Biochemist: A methionine on one strand of our target, an N-acetyltransferase from Actinomycetes, meets two tyrosines and a leucine of a 78-residue minibinder.

The target reads: MVTLDSWSEQDFTLLEGCNTPEMTAHLGGPETPAKLRERQQRYVENAFTGEMFVIVTDDGDRAGLVGYWEHTEAAEMVWETGWAILPEFQGRGLATAAVHEVAKVAAAAGRHSTLHAYPGVTNTASNALCRKAGFVLLGDRDFEYPKGHWMRCNDWCLELSAPRH

The starting binder reads: MFEKLRKMSREERMEEVLKGLKEYLKSLVDEVKKSGDEEAKKELKKIFAELYEDFRTEGEYEYYKMAALVLKYYYKLD

This is the structural model for those sequences.
């Protein structure tokens, strides 16, 4: 069981804790301190096209992050999700629980009926998570993010509950 | 002559750029809506979706703000 807290000014240390070479290898490596501060500002402001949350354990530990945001597939908007769990909290099912919780939030927000995740094809843990969480694999493709950084990713899709309007 | 521009902070400059972008996007949406042309509306939505993705893919804070603004006007075409 996990709780999702809104991202706050206190949570910069989570960004630092996830910004190791090991955890960012599939994203082109660690971000500079200036880039992390910009990312913190985006998350606190909720000014981008989605919401980021802190994953909180039953014991109150702030173990990671999960969010959802607008993404374009074939000129249509869909929800995308992504997550990270601090190393000392990995392997406990927290990411799976968090993805289920954020999927409920995305469904309640409305606007889109699907939630996608794009783990790299070699990211065994994240691909296993998507399958366990009920995502359907739609295929693979080259994915660019940020600009200049390419990797081969799977496109996992979860159909959301019918939103209440 | 250019004293105001030289004294603008980075945040103030970004606000001016976003204001200009907002006015432009609004004018496109208004024109299409007044035309009643459903094919033009569909095409503009596609263009906005592509522009949103282009801006978001840049990975820079300023481009995230531009992407958010494009998305706002994308939904005004619904």
């Amino acid at each position: 069981m996990v709780t999702l807290d809104s991202w706050s000014e206190q949570d910069f240390t989570l960004l630092e804790g996830c910004n190791t070479p090991e955890m960012t290898a599939h994203l082109g490596g660690p971000e500079t301190p200036a880039k992390l501060r910009e990312r913190q500002q985006r998350y606190v402001e909720n000014a981008f096209t989605g919401e980021m949350f802190v994953i909180v354990t039953d014991d109150g530990d702030r173990a990671g992050l999960v969010g959802y945001w607008e993404h374009t597939e074939a000129a249509e908007m869909v929800w995308e999700t992504g997550w990270a769990i601090l190393p000392e909290f990995q392997g406990r099912g927290l990411a799976t629980a968090a993805v289920h919780e954020v999927a409920k939030v995305a469904a309640a927000a409305g606007r889109h009926s699907t939630l996608h995740a794009y783990p790299g094809v070699t990211n065994t843990a994240s691909n296993a998570l998507c399958r366990k969480a009920g995502f359907v694999l739609l295929g693979d493709r080259d994915f660019e993010y940020p600009k200049g950084h390419w990797m081969r990713c799977n496109d996992w899709c979860l159909e959301l509950s019918a939103p209440r309007h | 002559m250019f004293e105001k521009l030289r004294k603008m902070s980075r945040e103030e400059r970004m606000e001016e750029v976003l204001k200009g972008l907002k006015e432009y996007l609004k004018s496109l949406v208004d024109e299409v809506k007044k035309s009643g042309d459903e094919e033009a509306k569909k095409e503009l939505k596609k263009i906005f979706a592509e522009l949103y993705e282009d801006f978001r893919t840049e990975g820079e804070y300023e481009y995230y703000k531009m992407a958010a603004l494009v998305l706002k006007y994308y939904y005004k075409l619904d």

Structural biologist: Every structure here is predicted, and each effect is computed from the modelled interface, not measured.

Biochemist: Take p.Arg10Thr, in binder helix 2, where the arginine has no lasting target contact. Is it worth keeping?

Structural biologist: Not especially; predicted binding barely changes, so the start remains our working design. The threonine makes no lasting contact either. Elsewhere, binder Arg56 trades target Trp69 for a salt bridge to target Glu80.

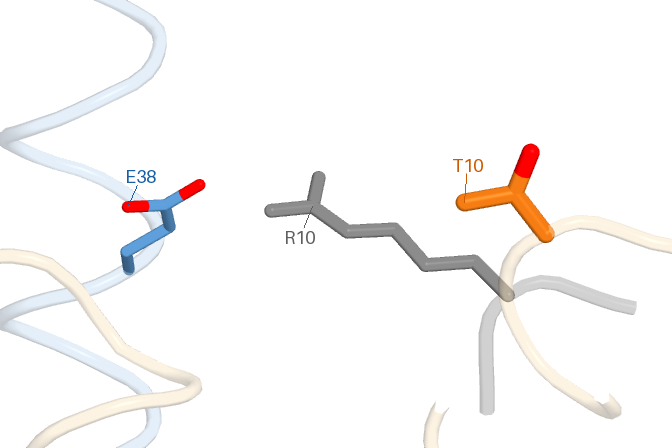
The p.Arg10Thr site, with the old side chain gray, the new one orange and target Glu38 blue. In every panel, a dashed line is a polar contact in that particular model; the text counts only contacts that most of the models share.

Biochemist: Binder Ala49, in helix 4, rests against target Ala75 and makes a backbone hydrogen bond to target Thr72. Before I order p.Ala49Asp, does it hurt?

Structural biologist: Yes, predicted binding suffers badly. The binder can no longer be placed reliably. Perhaps a carboxylate is unwelcome near target Glu76.

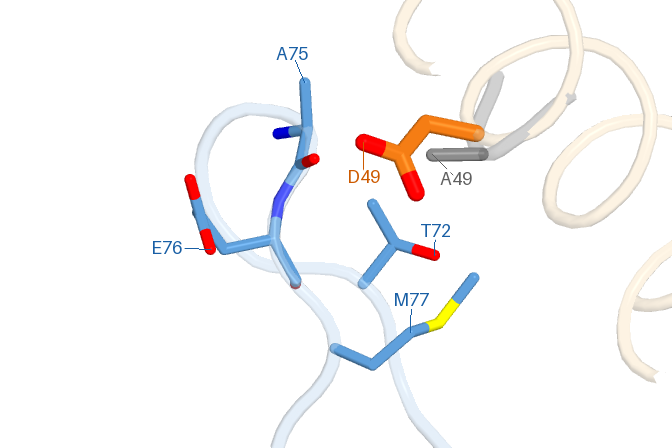
The p.Ala49Asp variant laid onto the earlier pose, beside target Thr72, Ala75, Glu76 and Met77.

Biochemist: In helix 4, binder Arg56 lies against target Trp69, and binder Glu58 salt-bridges target Lys147. What is the impact of p.Arg56Tyr with p.Glu58Ile?

Structural biologist: Computed binding strength increases, and both enter the working design. The tyrosine meets target Tyr145, while the isoleucine only grazes target Pro146 and Lys147. Aromatic packing may outweigh the lost salt bridge, but neither replacement can be credited alone.

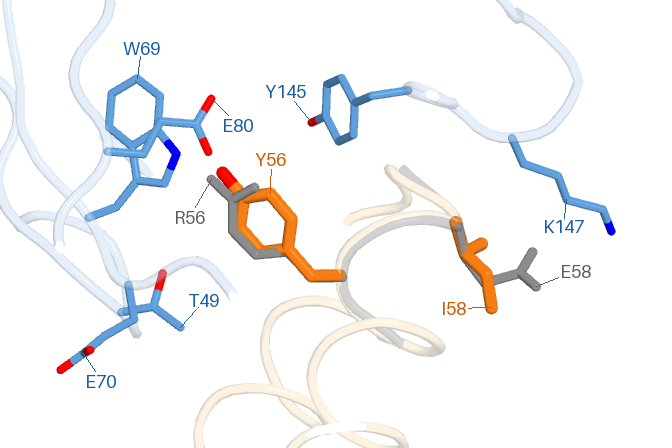
Replacements p.Arg56Tyr and p.Glu58Ile, with target Trp69, Tyr145 and Lys147.

Biochemist: Binder Lys72, in helix 5, has no steady partner on the target. Is p.Lys72Glu an improvement?

Structural biologist: No, it is a predicted setback. The glutamate finds no partner either, and binder Ala68 loses touch with target Phe48. The charge reversal may suit this rather acidic site poorly.

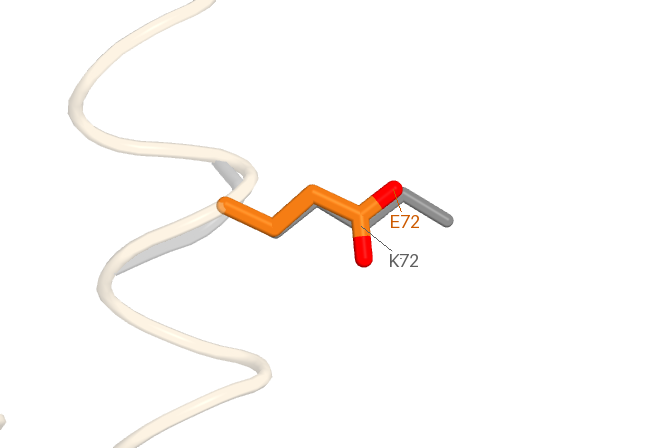
The p.Lys72Glu site, with no target residue close enough to draw.

Biochemist: Binder Glu53 touches target Thr72, and binder Tyr56 touches target Tyr145. Binder Thr57 meets target Glu144 and hydrogen-bonds to target Lys147, backbone to backbone. Would p.Glu53Gln, p.Tyr56Arg and p.Thr57Ile together be worth adopting?

Structural biologist: Yes, modelled binding improves, and all three carry forward. The glutamine stays on target Thr72, and the restored arginine returns to target Trp69. The isoleucine keeps the backbone bond and lies across target Glu144, Tyr145 and Lys147. That broader nonpolar contact may help, though this step doesn't isolate it.

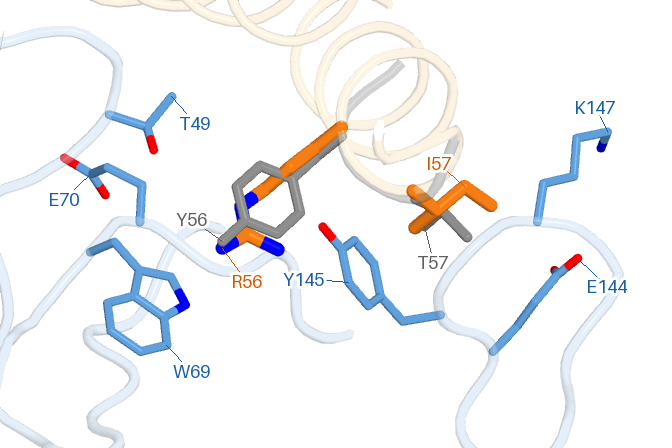
Replacements p.Thr57Ile and p.Tyr56Arg, with target Trp69, Glu144, Tyr145 and Lys147.

Biochemist: Binder Tyr52 nestles among target Thr49, Glu70 and Met77, hydrogen-bonding to the first two. Does p.Tyr52Thr hurt, combined with p.Ile57Trp at the isoleucine you just described?

Structural biologist: Yes, predicted binding suffers severely, and no dependable pose emerges. Threonine may leave a gap, tryptophan may crowd its neighbours, or both.

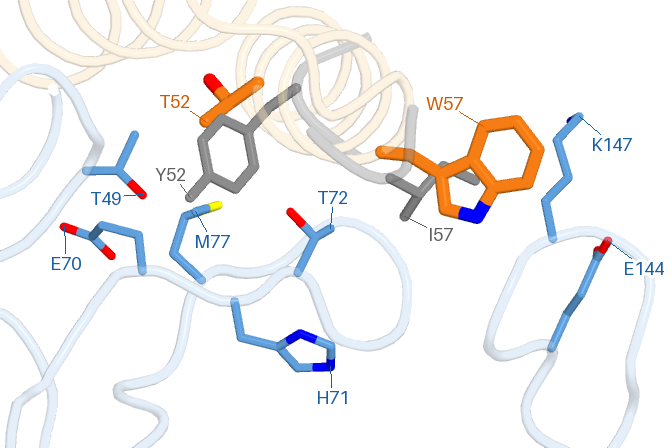
Replacements p.Tyr52Thr and p.Ile57Trp, with target Thr49, Glu70, Met77, Glu144 and Lys147.

Biochemist: Binder Gln53 touches target Thr72, while Glu60, in a binder loop, salt-bridges target Lys35 close to target Glu38. What do p.Gln53Asp and p.Glu60Asp do?

Structural biologist: Computed binding strength drops sharply. Binder Asp53 has no lasting contact, and binder Asp60 scarcely reaches the lysine. The binder shifts, losing its packing against target Ala75. Both side chains may be too short, but I can't separate their effects.

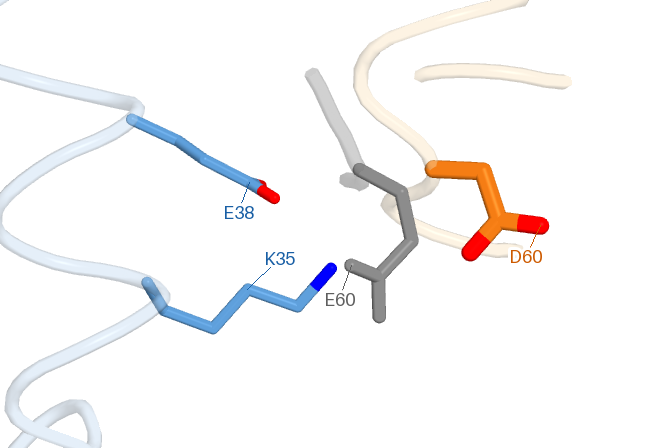
The p.Glu60Asp site, with target Lys35 and Glu38.

Biochemist: Binder Ala49 still meets target Thr72 and Ala75, and binder Arg56 meets target Trp69. In helix 5, binder Leu71 touches target Thr49 and Glu70. Do p.Ala49Lys, p.Arg56Tyr and p.Leu71Val beat the working design?

Structural biologist: No, the prediction is a step backward. The lysine reaches target Glu76, Met77 and the Ala75 backbone, the tyrosine takes target Tyr145, and the valine keeps leucine's partners. Binder Ile57 loses target Glu144 and Tyr145, so the tyrosine, part of an earlier gain beside threonine, may compete with isoleucine. No single cause is established.

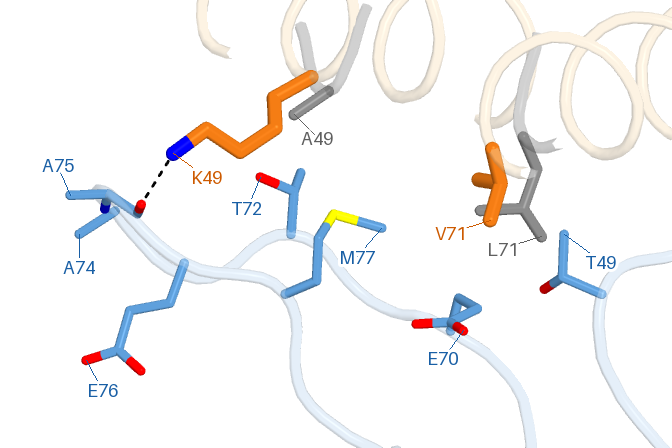
Replacements p.Ala49Lys and p.Leu71Val, with target Thr49, Glu70, Ala75, Glu76 and Met77.

Biochemist: Binder Tyr74, in helix 5, leans on target Met77. Would p.Tyr74Asp be worth keeping?

Structural biologist: No, expected binding declines steeply, leaving the binder's placement uncertain. An aromatic ring probably covers methionine in a way that a small, charged side chain cannot.

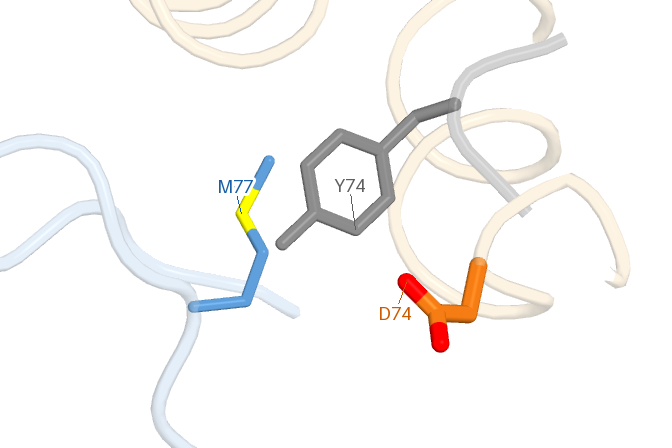
The p.Tyr74Asp variant laid onto the earlier pose, beside target Met77.

Biochemist: In helix 5, binder Tyr61 spans target Glu38, Gln41, Arg42, Glu45 and Phe48, and binder Ala68 touches that phenylalanine too. Before I order p.Tyr61His with p.Ala68Val, is there any harm?

Structural biologist: No, the pair is essentially neutral in the prediction, and isn't carried forward. The histidine keeps target Glu38 and Arg42, hydrogen-bonding to the arginine, and the valine keeps target Phe48. The new bond may offset the smaller footprint.

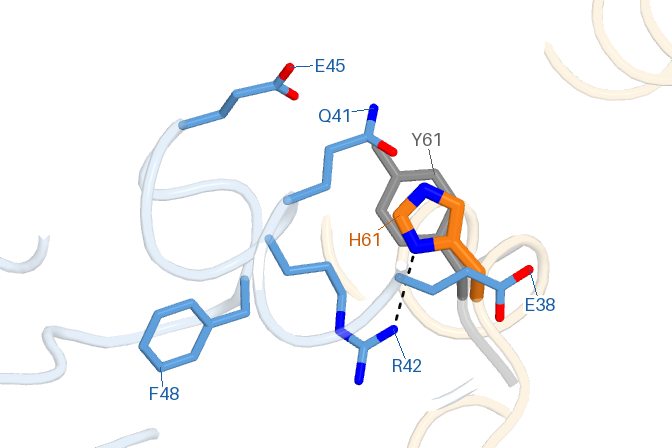
The p.Tyr61His site, with target Glu38, Gln41, Arg42, Glu45 and Phe48.

Biochemist: Binder Leu71 sits against target Thr49 and Glu70. How does p.Leu71Met affect binding?

Structural biologist: Predicted strength is about the same, so leucine stays. The methionine adds target Met77, but binder Ile57 loses target Glu144 and binder Tyr61 loses target Glu45. These changes may cancel.

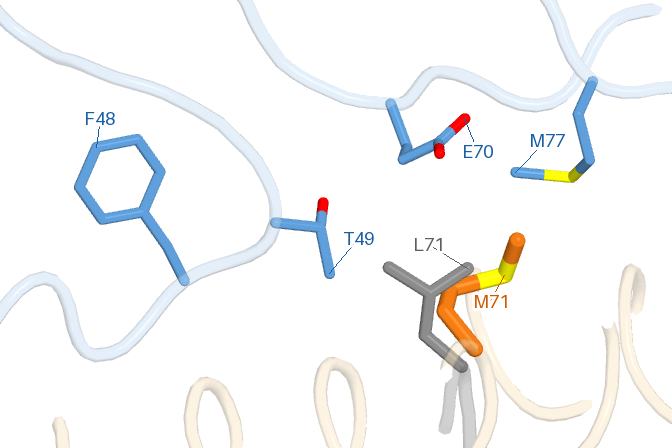
The p.Leu71Met site, with target Phe48, Thr49, Glu70 and Met77.

Biochemist: With binder Arg56 on target Trp69 and binder Ala68 on target Phe48, is p.Arg56Lys plus p.Ala68Asp an improvement?

Structural biologist: No, modelled binding weakens. The lysine hydrogen-bonds to the backbone of target Glu70, while the aspartate touches target Ala47 and bonds to target Thr49. These may be poor substitutes for contact with aromatic rings, though either replacement could be responsible.

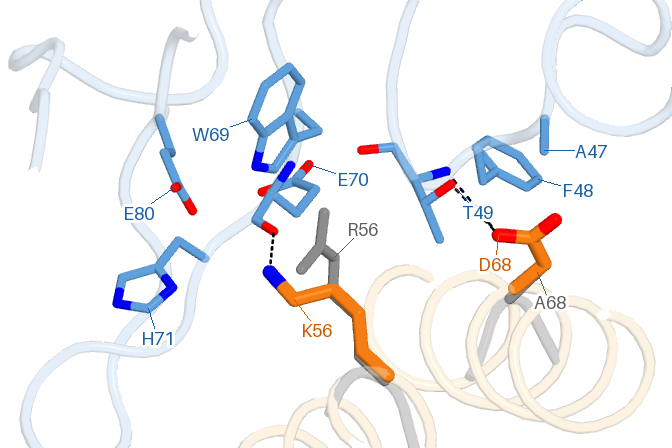
Replacements p.Arg56Lys and p.Ala68Asp, with target Ala47, Phe48, Thr49, Trp69 and Glu70.

Biochemist: Leu21, in a binder loop, makes no lasting target contact. Is p.Leu21Gly worth adopting?

Structural biologist: Yes, predicted binding improves, and it joins the working design. The glycine has no steady partner either, and binder Tyr52 loses its packing against target Thr49. The contacts don't explain this gain.

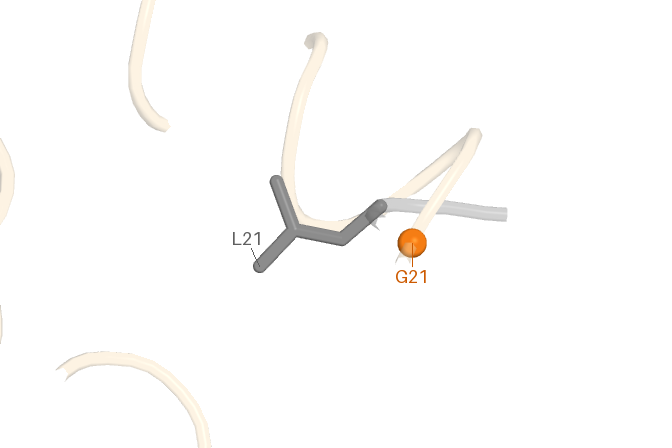
The p.Leu21Gly site, with no target residue near enough to show.

Biochemist: Back to binder Ala49, against target Thr72 and Ala75. If I order p.Ala49Arg, does binding suffer?

Structural biologist: No, it is actually predicted to help, so it carries forward. The arginine gives up the backbone bond but stretches along target Ala75, Glu76 and Met77, while binder Tyr61 and Lys65 gain target Ala47. Its length and charge plausibly suit that acidic neighbourhood. The similar lysine came with other replacements, which may have masked any benefit.

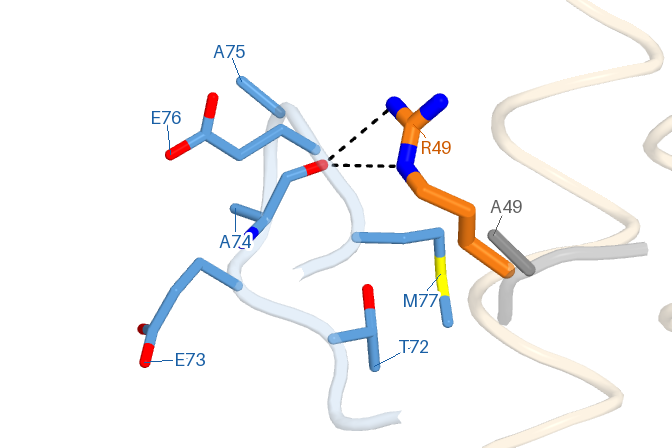
The p.Ala49Arg site, with target Thr72, Ala75, Glu76 and Met77.

Biochemist: Binder Ile57 lies across target Glu144, Tyr145 and Lys147. What is the impact of p.Ile57Arg?

Structural biologist: Computed binding strength falls greatly. The arginine keeps the backbone bond and forms a salt bridge with target Glu144, but no longer packs against target Tyr145 or Lys147. That packing apparently matters more than the charge pair.

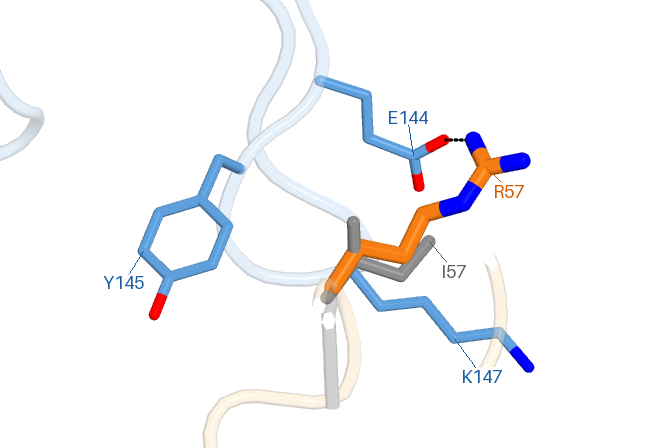
The p.Ile57Arg site, with target Glu144, Tyr145 and Lys147.

Biochemist: Which design comes out best overall?

Structural biologist: The one carrying p.Leu21Gly, p.Ala49Arg, p.Glu53Gln, p.Thr57Ile and p.Glu58Ile. It is predicted to bind far better than the start, with a confidently modelled interface.

It reads: MFEKLRKMSREERMEEVLKGGKEYLKSLVDEVKKSGDEEAKKELKKIFRELYQDFRIIGEYEYYKMAALVLKYYYKLD

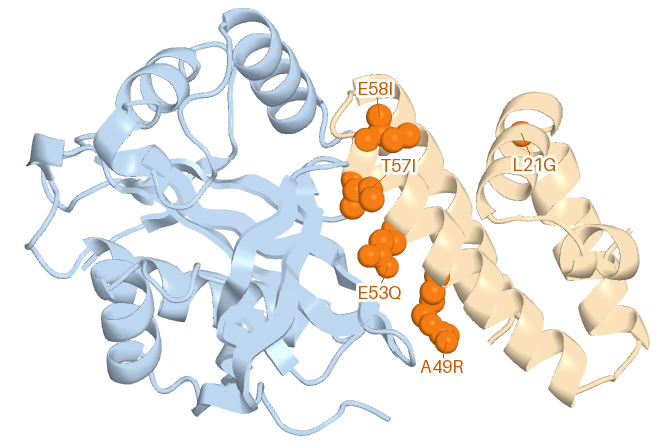
The whole final complex, target pale blue and binder pale orange, with side chains that differ from the start as orange spheres.

Biochemist: So what does this target want from a binder?

Structural biologist: The predictions favor helices 4 and 5 surrounding target Met77, with tyrosines at binder positions 52 and 74, leucine or methionine at 71, and arginine at 49. At binder position 57, they favor isoleucine's nonpolar packing alongside the backbone bond to target Lys147. Binder position 61 offers a hydrogen-bonding ring to the target helix around Arg42. Binder Tyr64 bonds to target Tyr145, and binder Tyr75 to target Glu70 and His112, though no step tests either.

The predictions disfavor arginine at binder position 57 and new acids at 49, 72 and 74. Judging only from combined replacements, they also discourage shrinking binder residue 52, tryptophan at 57, and aspartate at 53, 60 or 68.